User: The target is a gamma-butyrobetaine hydroxylase-like N-terminal domain-containing protein from Pseudomonadota.

Target sequence: MTAEAISRPWPTDLVFDRETKALTIAFDDGELFEVPFELLRVESPSAENKGHGGNVPPPVTGKANVNVVRAEAVGRYAVRIVFDDGHDSGLYSWDLLYDLGRDKDEKLRIYRDTLRLRALRDEA

Starting antibody Fv, with heavy (HC) and light (LC) chains each numbered sequentially: VH: QITLKESGPTLVKPTQTLTLTCTVSGFSIRIQFVNWIRQPPGKALEWLGVIKHKDKKKYNAAFMSRLTITKDNSKNQVVLTMNNMDPVDTATYYCAREETSLGIDGFEYWGQGTLVTVSS VL: DIQMTQSPSSLSASVGDRVTITCKASQDIKEYLAWYQQKPGKAPKLLIYDAYYRATGVPDRFSGSGYGTDFTFTISSLQPEDIATYFCQQYNKAPYTFGQGTKLEIK

Predicted complex (target, then binder):
Amino acid sequence: MTAEAISRPWPTDLVFDRETKALTIAFDDGELFEVPFELLRVESPSAENKGHGGNVPPPVTGKANVNVVRAEAVGRYAVRIVFDDGHDSGLYSWDLLYDLGRDKDEKLRIYRDTLRLRALRDEA
Amino acid sequence: QITLKESGPTLVKPTQTLTLTCTVSGFSIRIQFVNWIRQPPGKALEWLGVIKHKDKKKYNAAFMSRLTITKDNSKNQVVLTMNNMDPVDTATYYCAREETSLGIDGFEYWGQGTLVTVSS
Amino acid sequence: DIQMTQSPSSLSASVGDRVTITCKASQDIKEYLAWYQQKPGKAPKLLIYDAYYRATGVPDRFSGSGYGTDFTFTISSLQPEDIATYFCQQYNKAPYTFGQGTKLEIK
């Protein structure tokens, strides 16, 4: 068997639904994902969400109702998403969007558990 | 190239049911939204409703008791059905699409429109 | 429902004039407003979205501004091909609603 390049799934279509606050994205492997804008915002790949010096930054909060103002293509492999809270520094690769779509339920569960644990600590 | 085209023109008698088909090209209606909008002669445009992915729908409450929007993804067709037509429903009917892949709302793509005349 | 009120309902101006049309929403719609041009017998054409961004291919003479309830559409230098009716439309909350239109004529 000759070695052929295994390509990452490529998006075939996407819709930012500002009413339901979700991105629907289809990939050429047949997958169709619906990713809440909250998850996009919380998982933004900006420097502010990544922390510095190995320290984990506090989780982003208060984004349940965040909306998307627009999206801008960046090269062939990514989209920059501009949110209505002013955040526009996240560059979302197609690979990132695929992973967010695939792992949405687990990522949202972990995020909400993190918020709950921080709330309990802060009450003490 | 993105296009939308409404069937017609159509003459309908009062109380009859209107059926309009919007045939699209250059995009898939599997995910992309298609809206129906009408314009009575000399009056403002009226948004009727939208059909989204997985046949999710939203209708203008003023019309929802007699309005149905359906689609066939394989035929790239969106169908408007409106029951109990009245002369006041005489209008040009449009199907239209937003540029949602860039997060742009507003209707960037319109069909040419089709005249529906309701006369007794 | 959110009602959209345009002023004026008609307007006559000369080539080269600055033309201003206003649109008022009955409740806060933030920036979620579009402006359309419609020529007789044709479908509307999107000019401005989100109150101030020009749609693809729209000339620089068309601009928009506003936030909340009060919005302005401007043609900086009127051209003969700009004879049309202009509508605003809100998309903050369904049902999406349109202004009654402003008919623009060249004198």

Advisor: All structures and binding effects discussed here are predicted by computer, not measured.

User: Is LC Y91F harmful or helpful?

Advisor: Harmful, according to the prediction. In CDR-L3, Y91 only grazes target R18, while F91 hydrogen-bonds to it through the backbone. These contacts don't explain why losing the hydroxyl hurts. The parent sequence keeps its tyrosine.

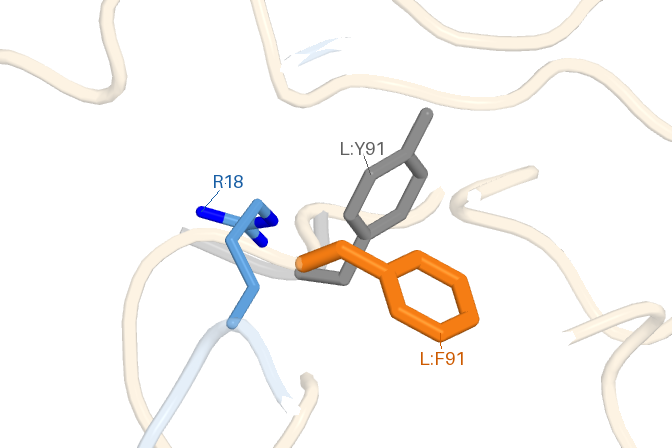
LC Y91F beside target R18, with the old side chain gray, the new one orange and target residues blue. Each close-up shows one of several predicted models, with close polar atoms joined by dashes; the discussion ignores those that don't recur across predictions.

User: Is LC Y53Q likely to be harmful to binding?

Advisor: No, it is predicted to be neutral. Y53 in CDR-L2 hydrogen-bonds to target R70, which the shorter glutamine hardly reaches. That bond seems dispensable, but the mutation is not adopted.

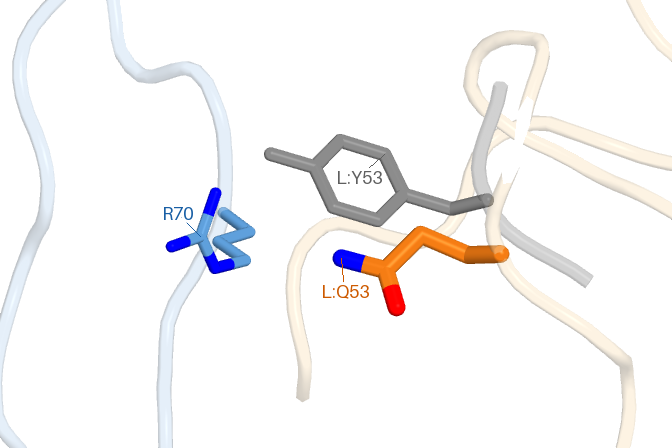
LC Y53Q beside target R70.

User: Is the interaction with the target likely to be reinforced by LC Y53R?

Advisor: No, it is expected to stay about as it is, so Y53 remains. Arginine replaces the hydrogen bond with packing against target R70, bringing like charges together. That packing, or a new hydrogen bond from HC H53 to target T24, may offset the repulsion.

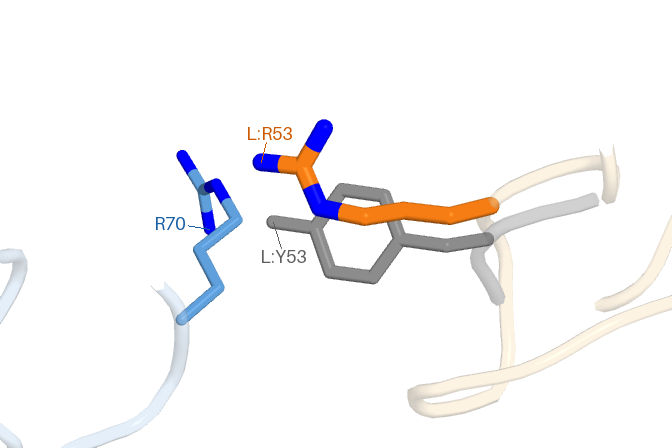
LC Y53R beside target R70.

User: Characterise the binding outcome of HC G103A.

Advisor: Improved binding is predicted. G103 in CDR-H3 only brushes target F16, R18, V69, R70 and A71, whereas alanine rests against F16 and R70. Its methyl group plausibly fills a small gap and steadies the loop.

Nearby, HC S101 gains a backbone hydrogen bond with target L14. HC Q32 loses its own bond to L14 and its packing against target D13, and HC K56 loses a salt bridge with target E34. This variant becomes the parent sequence.

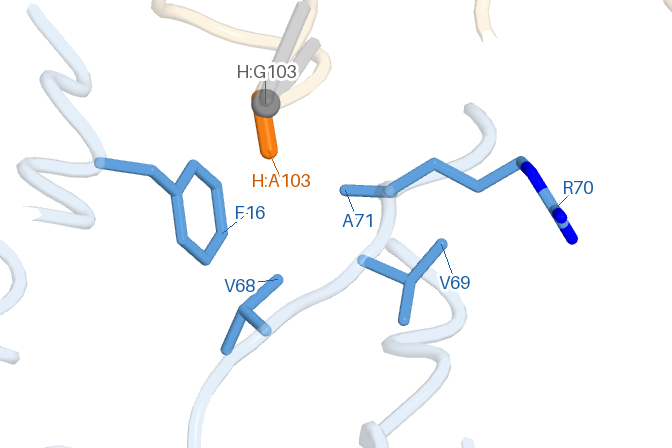
HC G103A among target F16, V69, R70 and A71.

User: Is the LC Y32F variant a stronger or weaker binder than the parent sequence?

Advisor: Neither, it is modelled as about on par. Either ring at this CDR-L1 position lies against target R18 and V69, so the hydroxyl appears unimportant. The bond between HC S101 and target L14 disappears without evident cost. Y32 stays.

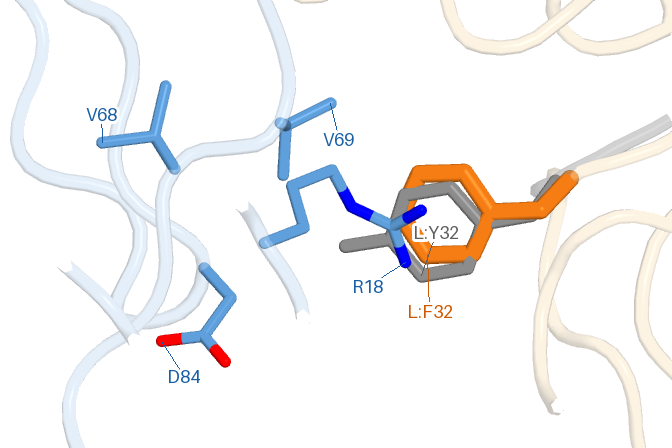
LC Y32F near target R18, V68, V69 and D84.

User: Is LC Y32T harmful or helpful?

Advisor: Neither, the prediction suggests, and it is not kept. The small threonine gives up the ring's packing against target R18 and V69, retaining just a glancing contact with R18. HC S101 again loses its bond to target L14. Even the ring seems to contribute little.

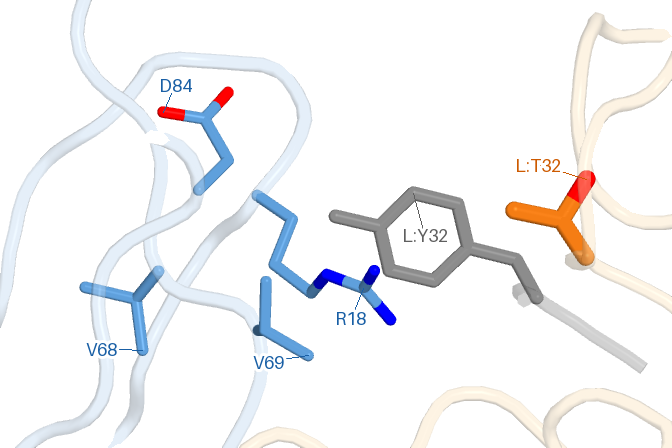
LC Y32T near target R18, V68, V69 and D84.

User: Is HC D105Q likely to harm binding?

Advisor: No, the computed effect is neutral. D105 in CDR-H3 forms a salt bridge with target R18, while uncharged glutamine simply leans on it. LC D50 gains a salt bridge with R18, which may compensate. Hydrogen bonds from HC S101 to target L14 and from LC Y53 to target R70 are lost. D105 is retained.

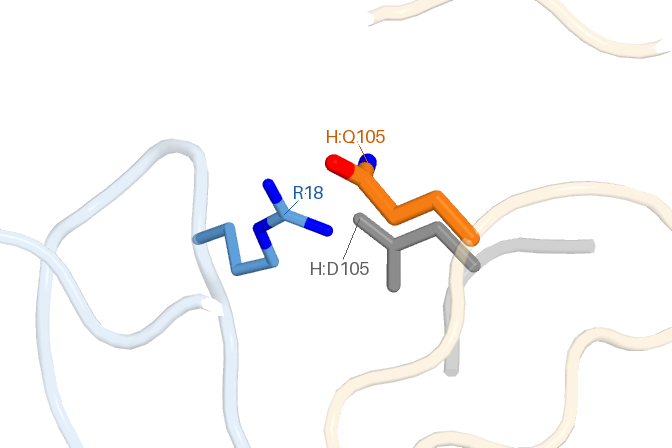
HC D105Q beside target R18.

User: Is LC Y32W likely to reinforce the interaction?

Advisor: No, predicted binding is much the same. Tryptophan covers target R18 and V69 just as tyrosine does, and its larger ring finds no new partner. The parent sequence stands.

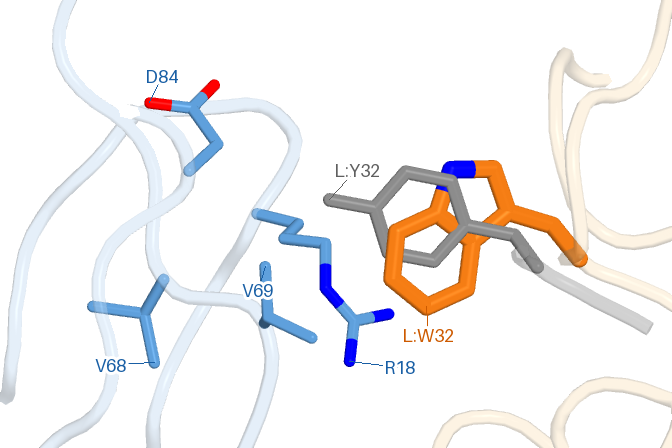
LC Y32W near target R18, V68, V69 and D84.

User: Characterise the binding outcome of HC K52Y.

Advisor: Severely impaired binding is predicted, so the mutation is dropped. K52 in CDR-H2 forms salt bridges with target D17 and E19. With tyrosine, the antibody cannot be placed reliably on the target, leaving its new contacts unknown. Losing the positive charge beside these acidic residues is the probable cause.

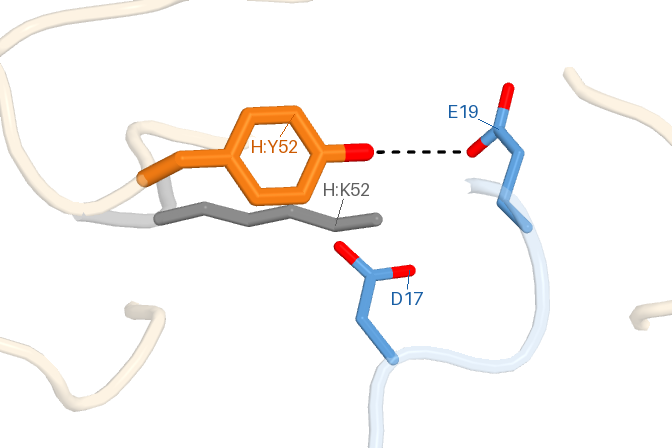
HC K52Y with target D17 and E19.

User: Does the HC S101P variant bind more strongly or more weakly than the parent sequence?

Advisor: More weakly, as modelled, so serine stays. S101 in CDR-H3 shares a backbone hydrogen bond with target L14. Proline, which has no backbone NH, only packs there, and neighbouring HC T100 loses its backbone bond with target F16.

HC I31 gains contact with target A26, and HC Q32 recovers its lost contacts with target D13 and L14, but this is not enough. Since other variants shed the S101 bond harmlessly, the likelier problem is that rigid proline disturbs the pairing with target F16.

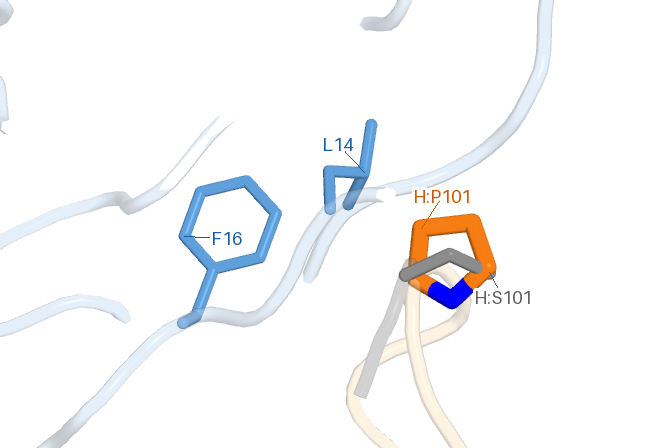
HC S101P beside target L14 and F16.

User: Is HC K52S harmful or helpful?

Advisor: Very harmful, by prediction, and K52 is kept. Serine is short and uncharged, so it cannot replace lysine's salt bridges with target D17 and E19, and no dependable bound structure emerges. With both small and large neutral residues failing, the charge looks important.

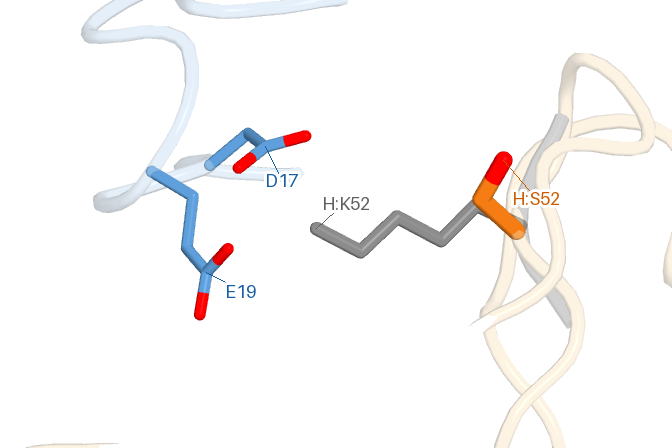
HC K52S with target D17 and E19.

User: Is HC T100L likely to be harmful to binding?

Advisor: No, it is expected to be beneficial. In CDR-H3, leucine gives up threonine's hydrogen bond to the backbone of target L14, but preserves the packing against target V15 and the backbone bond with target F16.

Meanwhile, HC Q32 regains its bond to that L14 backbone and its packing against target D13, and HC S101 settles against L14. Leucine probably suits the nonpolar valine better, while Q32 takes over the polar role. The mutation joins HC G103A in the parent sequence.

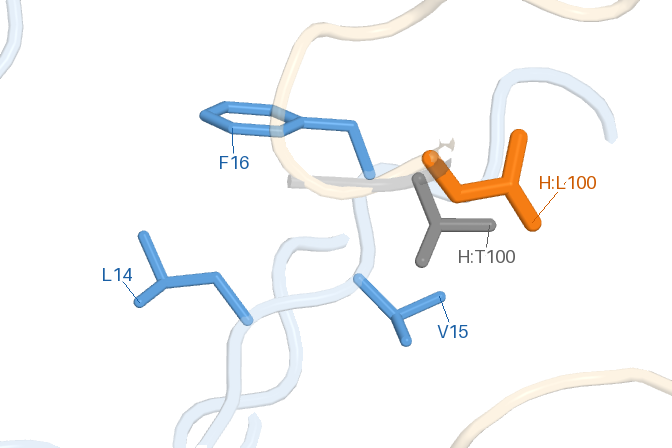
HC T100L beside target L14, V15 and F16.

User: On this parent sequence, is the interaction likely to be reinforced by LC Y32F?

Advisor: No, it is again predicted to be left about as it is. Here Y32 contacts only target R18, and phenylalanine adds target V69. The extra packing brings no clear benefit, so tyrosine remains.

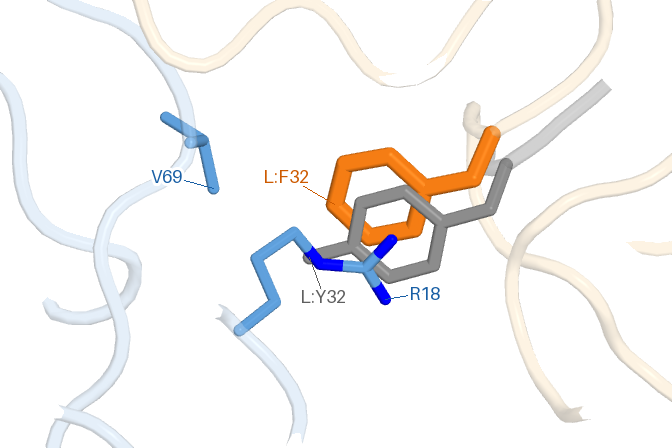
LC Y32F beside target R18 and V69.

User: Characterise the binding outcome of HC K56L.

Advisor: Computed binding is essentially unchanged. K56 in CDR-H2 has no lasting target contact in this parent sequence, and leucine makes none either, which probably explains why the charge matters little here. The mutation is not carried forward.

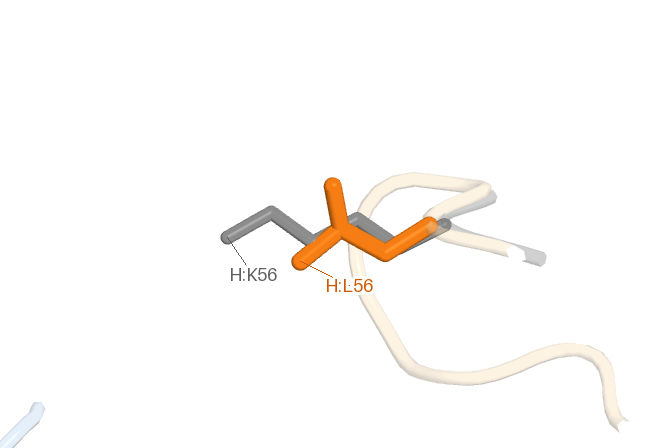
HC K56L, with no target residue close enough to draw.

User: Is the HC A103D variant a stronger or weaker binder than the parent sequence?

Advisor: Far weaker in the prediction, so alanine stays. A103 nestles against target F16 and R70, and its backbone hydrogen-bonds to target R18. The aspartate variant yields no trustworthy binding arrangement. Despite the nearby arginines, the space may be too tight or too nonpolar for a carboxylate.

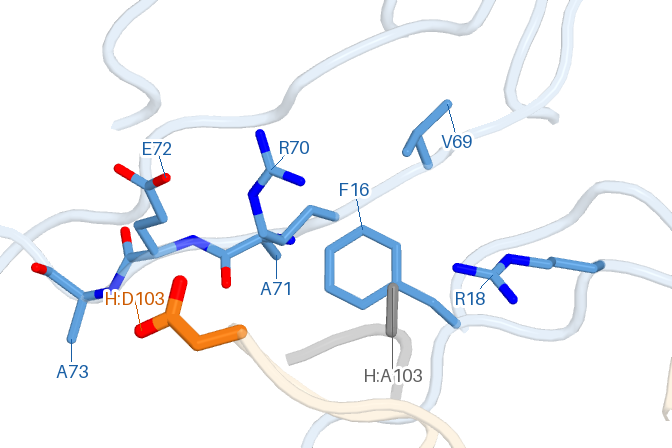
HC A103D laid onto the parent sequence's pose, near target F16, R18, R70 and A71.

User: Is LC A94Y harmful or helpful?

Advisor: Helpful, the prediction indicates, and it enters the parent sequence. A94 in CDR-L3 makes no consistent target contact, whereas tyrosine reaches target E19 and packs against it. LC Y32 gains contact with target V69, while HC K58 stops packing against E19 but keeps its salt bridge there. The large ring plausibly extends the interface to a surface alanine cannot reach.

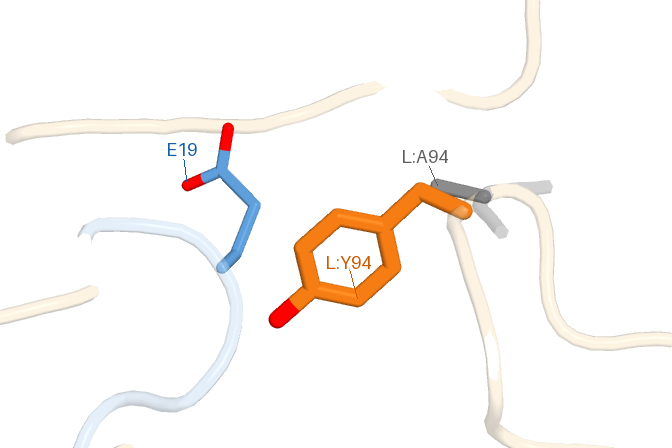
LC A94Y beside target E19.

User: Which design comes out best overall?

Advisor: The variant combining HC G103A, HC T100L and LC A94Y. It is predicted to bind far better than the starting design, and its interface is modelled with confidence.

Final sequence: VH: QITLKESGPTLVKPTQTLTLTCTVSGFSIRIQFVNWIRQPPGKALEWLGVIKHKDKKKYNAAFMSRLTITKDNSKNQVVLTMNNMDPVDTATYYCAREELSLAIDGFEYWGQGTLVTVSS VL: DIQMTQSPSSLSASVGDRVTITCKASQDIKEYLAWYQQKPGKAPKLLIYDAYYRATGVPDRFSGSGYGTDFTFTISSLQPEDIATYFCQQYNKYPYTFGQGTKLEIK

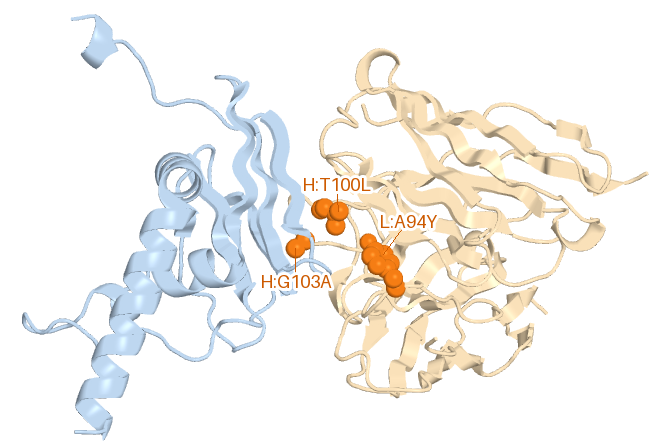
The final complex, with the target pale blue, the binder pale orange and the side chains changed by HC G103A, HC T100L and LC A94Y as orange spheres.

User: What does this target want from a binder?

Advisor: The predictions favor a CDR-H3 that pairs with the target's strands, through backbone bonds from HC L100 to target F16 and from HC L102 to target A71. Nonpolar side chains of suitable size help: leucine at HC 100 against target V15, and alanine at HC 103 against target F16 and R70.

They also favor a positive charge at HC 52 facing target D17 and E19, with tyrosine at LC 94 alongside E19. HC I31, Q32 and F33 pack around target V15, HC H53 bonds to target T24 and E34, and HC K58 pairs with target E19, though no variant tests these positions.

The side chains at LC 32, LC 53 and HC 105, around target R18 and R70, tolerate the replacements tried without gaining from them, as does HC 56. The predictions argue against removing the charge at HC 52, or placing aspartate at HC 103, proline at HC 101 or phenylalanine at LC 91.